# Shaping a minibinder for a putative Se/S carrier protein

The starting design is a helical minibinder of 91 residues that rests its fifth and sixth helices against the target. That target is a putative Se/S carrier protein-like domain-containing protein from Bacillota, possibly just one domain of it.

Target sequence: MEEKFFVISFNSTHHAIKGEKLFKEHNLNIKMMPTPREITASCGLSIRFEEEDLQEVQSTIDNSDLSIKGIYEMKREEGVRLAQKIN

Starting binder: GVTPEELERIFSDPELLRRDPRRLARRFARRLRSARARRSAARALREVARRRSERLGELAAGLAYLIEKGIGPEDVVDFLERIYELAAAEQ

All structures and outcomes here are computed, and none has been measured in an experiment.

On binder helix 5, E58 meets target S12 and T13, Y65 hydrogen-bonds to target E20, and L66 lies against target M32, M33, P34 and L45. Binder I71, in the following loop, touches target P34. On helix 6, F79 covers target P34 and G44, while R82 and E85 reach target R37.

Each candidate makes substitutions in the template, the best binder so far, and is compared with it.

## The contact helices and the scaffold behind them

Binder A61 has no steady target contact, while F79 touches target P34 and G44. Does A61L+F79L give the target a stronger partner? Yes, a stronger one is predicted, and it becomes the template. L61 packs against target T13, and L79 keeps P34 but leaves G44. Binder E58 also gains target C43, and D75 gains P34. Leucine may fill space that alanine leaves empty, though either substitution could be responsible.

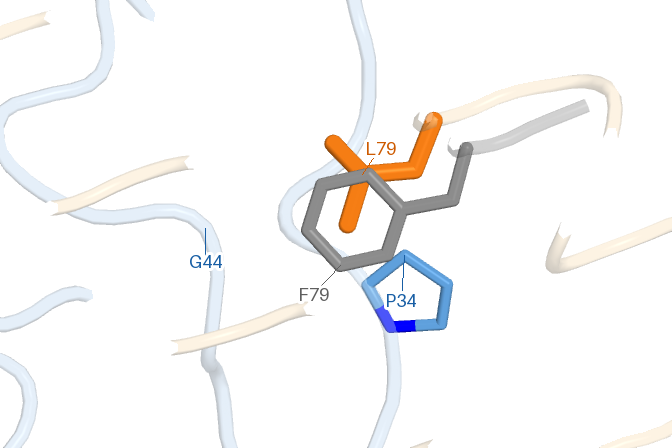
F79L beside target P34 and G44, with the old side chain gray, the new one orange and target residues blue. Only one of the repeated predictions is pictured each time, with dashes for its possible hydrogen bonds; the text goes by what most predictions agree on, which may be fewer bonds.

The binder's own S12, in helix 1, makes no lasting contact. Is binding impaired by S12E? No, predicted binding is preserved, and the template stays. The glutamate finds no partner either, which probably explains the tie.

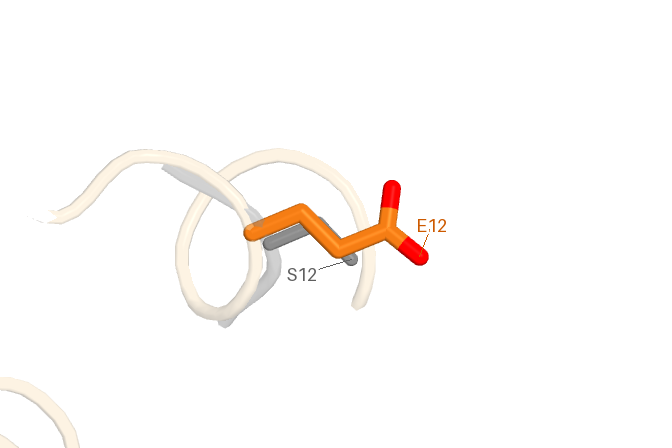
Binder S12E, with no target residue near enough to draw.

Binder L61 touches target T13, and Y65 lies against target I17, E20, M32 and L45, hydrogen-bonding to E20. What does L61T+Y65I do to the interaction? It loosens the modelled interaction. T61 only grazes T13, and I65 reaches just T13 and L45. The smaller side chains seem to cover the surface less well, and isoleucine has no hydroxyl to offer E20.

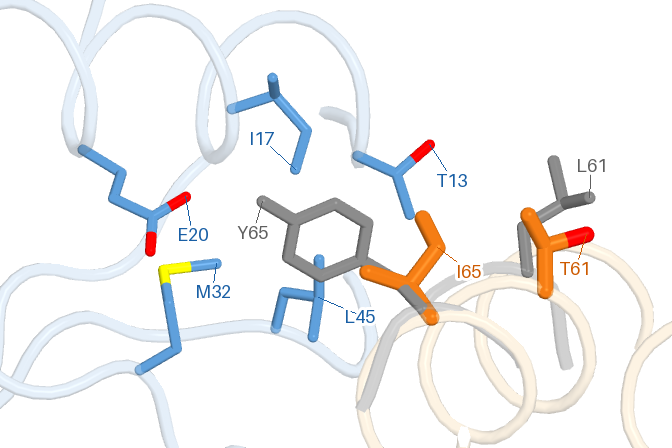
L61T+Y65I among target T13, I17, E20, M32 and L45.

## Around target S12, T13 and C43

Binder E58 nestles against target S12 and C43 and hydrogen-bonds with T13 through both its backbone and its side chain. Is the interaction likely to be reinforced by E58W? No, it is predicted to be severely undermined. The binder can no longer be placed reliably. A bulky indole presumably suits this polar spot poorly and cannot accept hydrogen bonds as a carboxylate does.

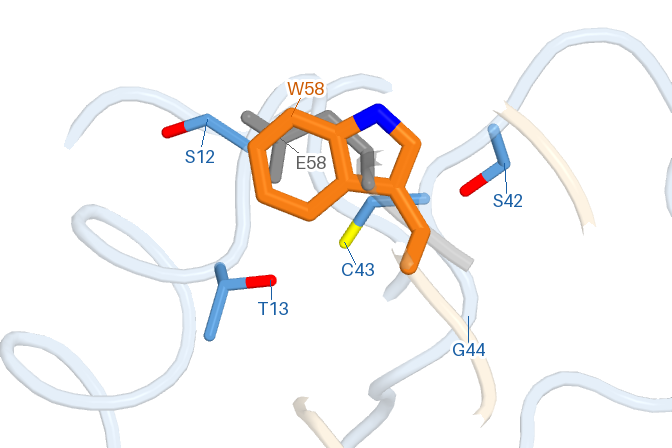
E58W with target S12, T13, S42, C43 and G44.

Binder L61 rests on target T13, while E81 only brushes target R37. Does L61S+E81T make a stronger partner than the template? No, the prediction is a weaker one. S61 hardly reaches T13, T81 stays marginal, and binder E58 and L59 lose target C43. Lost packing at 61 is the likelier cause, though it is not tested alone.

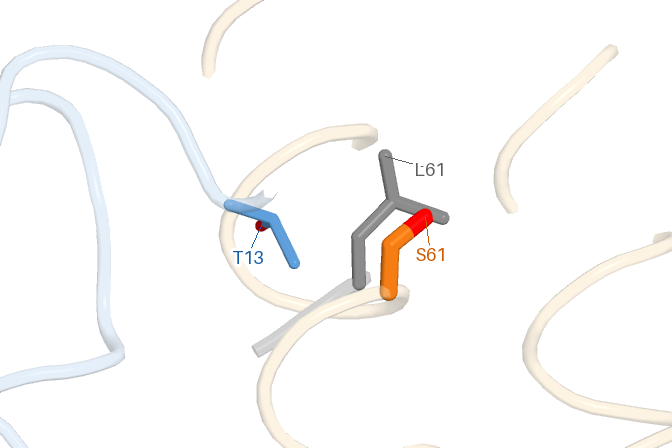
L61S next to target T13.

Binder E58 bonds to target T13, and L79 leans on target P34. Is binding impaired by E58Y+L79F? Yes, predicted binding is badly impaired, and no dependable bound arrangement emerges. The starting design accommodates F79, so suspicion falls on the aromatic ring at 58.

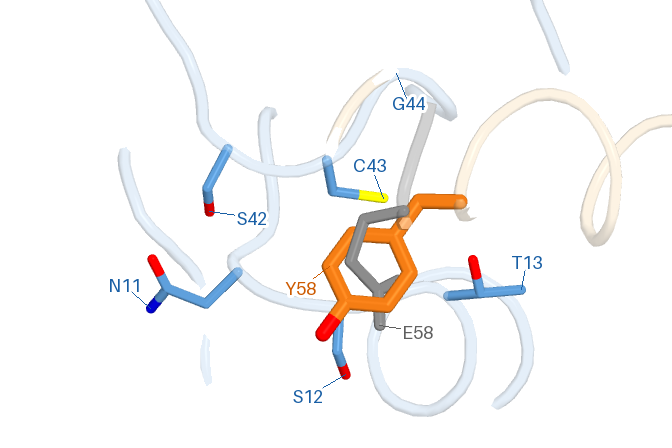
E58Y amid target N11, S12, T13, S42, C43 and G44.

Neither binder P4, in helix 1, nor E68, in helix 5, steadily touches the target. What does P4F+E68R do to the interaction? Nothing notable: the computed interaction holds, and the template is unchanged. Both new side chains also stay out of contact, which may be why even a charge reversal is tolerated.

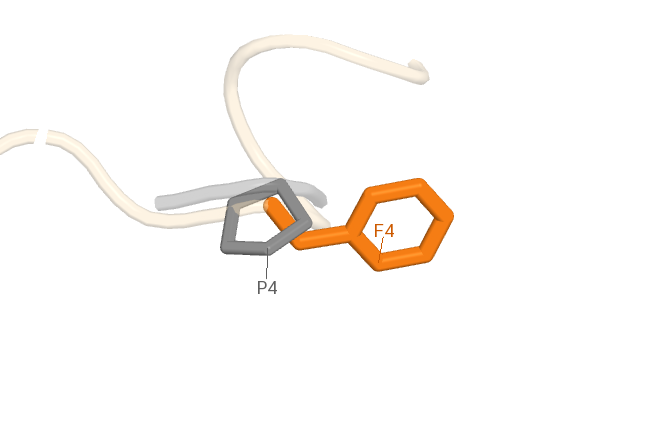
P4F, with no target residue within drawing distance.

Binder L59, in helix 5, sits against target C43. Is the interaction likely to be reinforced by L59P? No, it is expected to be greatly undermined. P59 merely skims target S42 and G44, while binder E58 loses C43 and D75 loses P34. Proline lacks a backbone amide hydrogen and restricts the chain, so it may distort the helix beside E58.

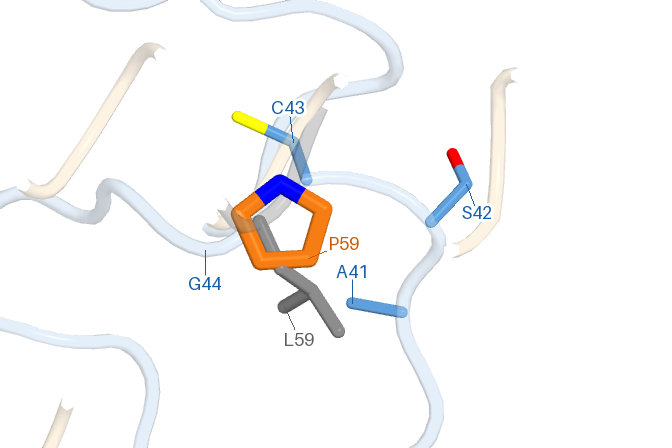
L59P near target A41, S42, C43 and G44.

## The connecting loop, helix 5 and the scaffold

In the current template, binder I71 has no steady contact. Does I71R give the target a stronger partner? Yes, the modelled partner is stronger, and R71 joins the template. The arginine hydrogen-bonds to the backbone of target M32, although binder L66 loses M32 and M33, and L59 loses C43. A long hydrogen-bond donor appears well suited to reaching this target strand.

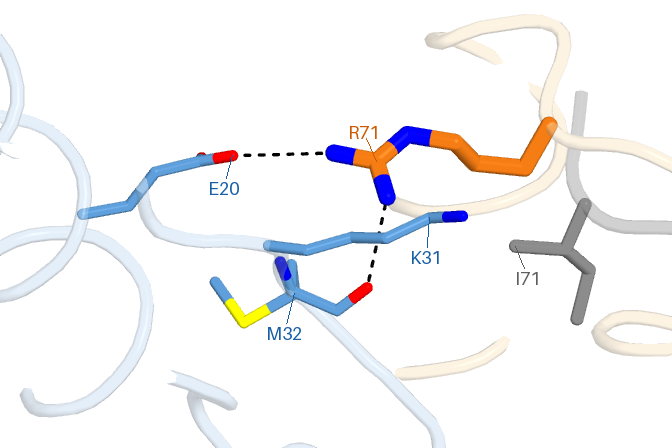
I71R with target E20, K31 and M32.

Binder P14 and L17, in helix 2, do not engage the target. Is binding impaired by P14A+L17V? No, it is preserved in the prediction, and the template stays. The replacements also lie outside the interface, where trimming them seems to matter little.

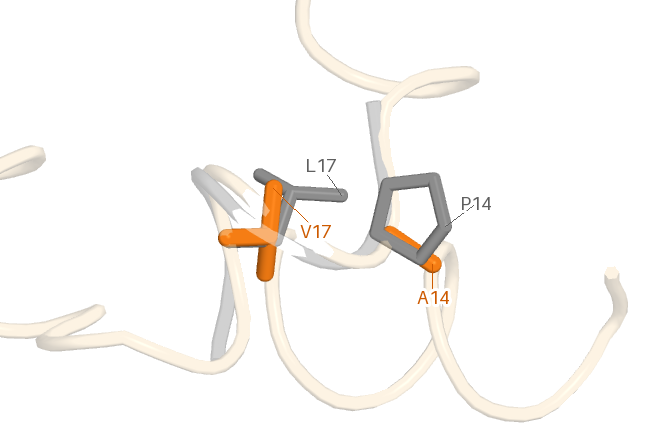
P14A+L17V, too far from the target for any of its residues to appear.

Binder E58 holds target S12 and T13, and L66 touches target P34 and L45. What does E58N+L66F do to the interaction? It is predicted to loosen it. N58 keeps the hydrogen bonds involving backbone atoms but loses the one between its side chain and T13's. F66 adds target M32 and M33. The shorter reach at 58 may outweigh that extra packing, but the effects cannot be separated.

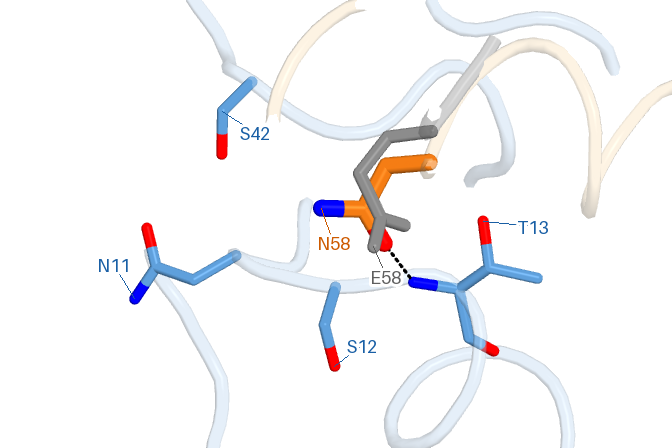
E58N beside target N11, S12, T13 and S42.

Binder L16, in helix 2, and A60, in helix 5, have no regular target partners. Is the interaction likely to be reinforced by L16R+A60L? Yes, reinforcement is predicted, and both enter the template. Neither new residue steadily touches the target, while binder D78 gains target P34 and L66 loses it. These contacts do not explain the improvement.

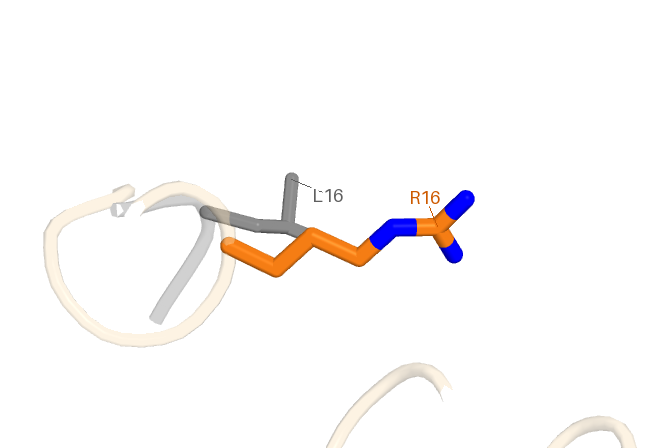
L16R, with the old binder laid onto the new pose and no target residue close enough to show.

Binder E58 contacts target S12, T13 and C43, whereas E68 has no steady partner. Does E58H+E68R make a stronger partner for the target? No, a far weaker one is predicted. H58 still touches S12 and C43, but the hydrogen bonds with T13 vanish. Since E68R is tolerated alongside P4F, those missing bonds are the more plausible cause.

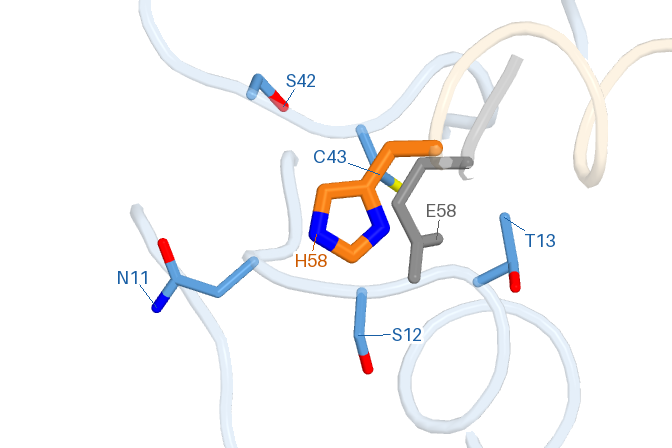
E58H with target N11, S12, T13, S42 and C43.

## Along the target from M32 to R37

Binder R71 bonds to the backbone of target M32, close to the positive K31, and E85 forms a salt bridge with target R37. Is binding impaired by R71I+E85R? Yes, computed binding is sharply impaired. Neither replacement holds a contact, and binder R22 ends up near the like charge of R37. Giving up both polar links probably accounts for the drop.

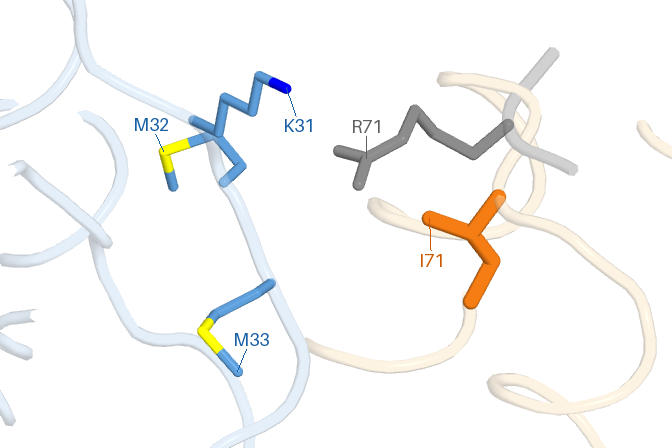
R71I alongside target K31, M32 and M33.

Binder L61 meets target T13, and D75 meets target P34. What does L61I+D75L do to the interaction? It loosens the predicted interaction greatly. I61 leaves T13, and L75 settles on target M32. Binder E58 loses target S12 and a hydrogen bond to T13, and Y65 loses its bond to E20. Such scattered changes suggest that the binder shifts, though either substitution might drive this.

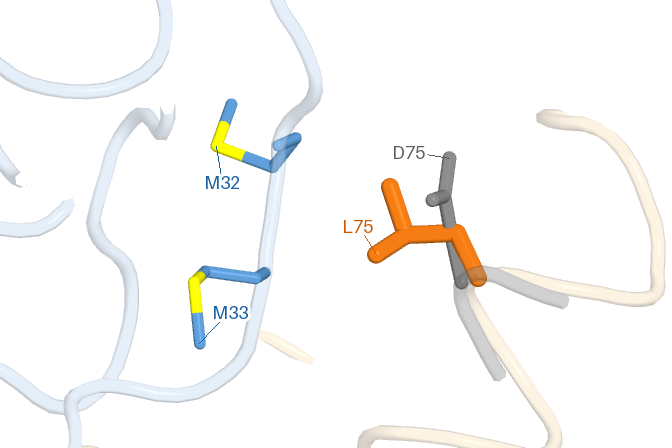
D75L near target M32 and M33, with the old binder laid onto the new pose.

Binder D78 lies against target P34. Is the interaction likely to be reinforced by D78E? No, it is predicted to be left as is, so the template keeps D78. The longer E78 retains P34 and adds a salt bridge to target R37. Perhaps that adds little because R37 already pairs with binder E85.

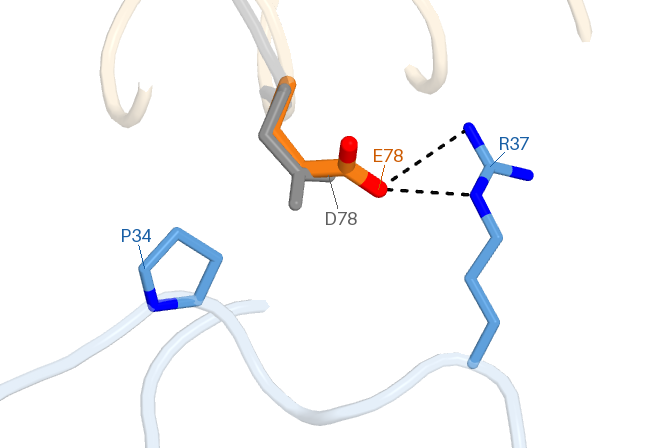
D78E with target P34 and R37.

Binder E85 supplies the template's salt bridge to target R37. Does E85W give the target a stronger partner? No, the computed partner is weaker. W85 finds no stable contact. Binder D78 and E81 pair with R37 instead, and D78 leaves target P34. The substitute bridges apparently do not make up for the original arrangement.

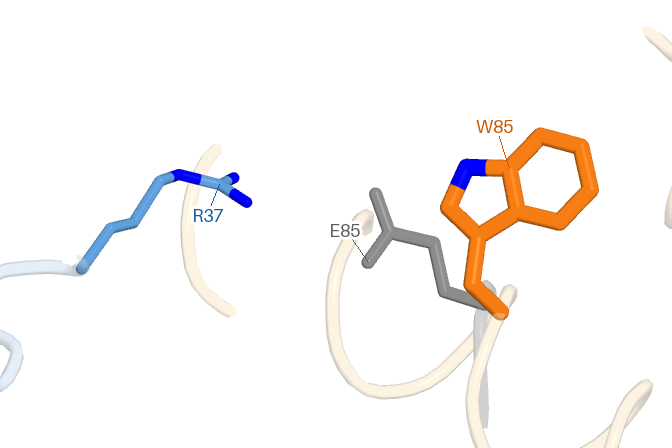
E85W and target R37.

## Target T13 and the nearby loops

Binder E58 hydrogen-bonds to target T13, and E85 pairs with target R37. Is binding impaired by E58V+E85Q? Yes, it is expected to be heavily impaired. The binder's placement is too uncertain to read contacts from. Valine's side chain cannot hydrogen-bond and glutamine carries no charge, so both may contribute.

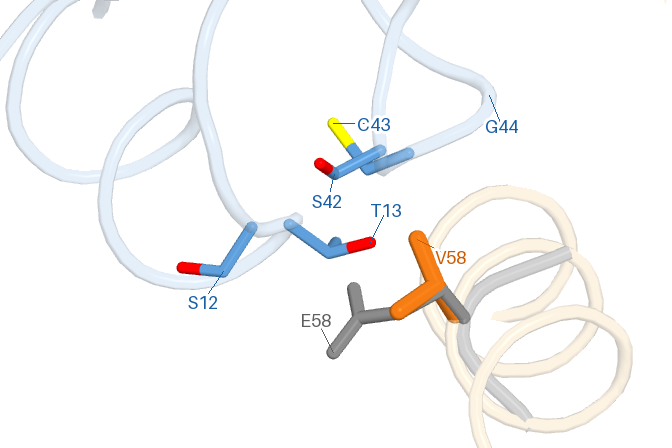
E58V with target S12, T13, S42, C43 and G44, the variant laid onto the earlier design's pose.

Binder L59 now only grazes target G44, while L61 rests on target T13. What does L59D+L61Y do to the interaction? It loosens the modelled interaction. D59 hydrogen-bonds to the backbone of G44, but Y61 scarcely meets T13. Binder E58 loses target C43, Y65 loses L45, and R82 trades the backbone of T35 for that of S42. The new bond seems insufficient to offset the disturbed packing.

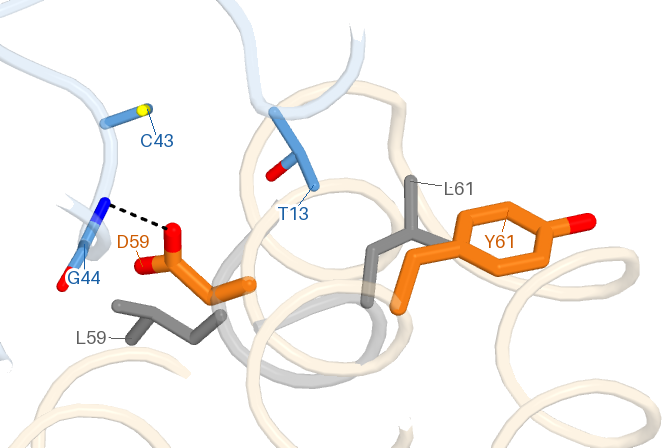
L59D+L61Y beside target T13, C43 and G44.

## What this target wants from a binder

The best design carries L16R+A60L+A61L+I71R+F79L. It is predicted to bind far better than the start, and its interface is modelled with confidence.

Final binder: GVTPEELERIFSDPERLRRDPRRLARRFARRLRSARARRSAARALREVARRRSERLGELLLGLAYLIEKGRGPEDVVDLLERIYELAAAEQ

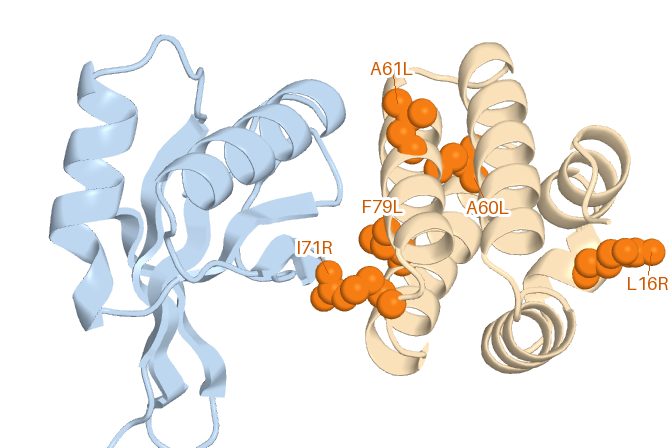
The final complex, with the target pale blue, the binder pale orange and side chains that differ from the start as orange spheres.

On binder helix 5, the predictions favor glutamate at 58, hydrogen-bonded to target T13. Every candidate replacing it fares worse, although only tryptophan is tested alone. They also favor leucine at 61 against T13, and tyrosine at 65 to cover target I17, M32 and L45 while bonding to E20. Both of those preferences rest on paired substitutions.

Further along the binder, they favor arginine at 71 to reach the backbone of target M32, and glutamate at 85 to pair with target R37. Between these, binder D75, D78 and L79 surround target P34, and R82 bonds to the backbone of target T35. Binder R16 and L60 help as a pair, for no evident reason.

The predictions argue against aromatic or nonpolar residues at binder position 58, proline at 59, and giving up the negative charge at 85. They favor keeping the established hydrogen bonds and packing intact, since an added contact alone does not guarantee a better design.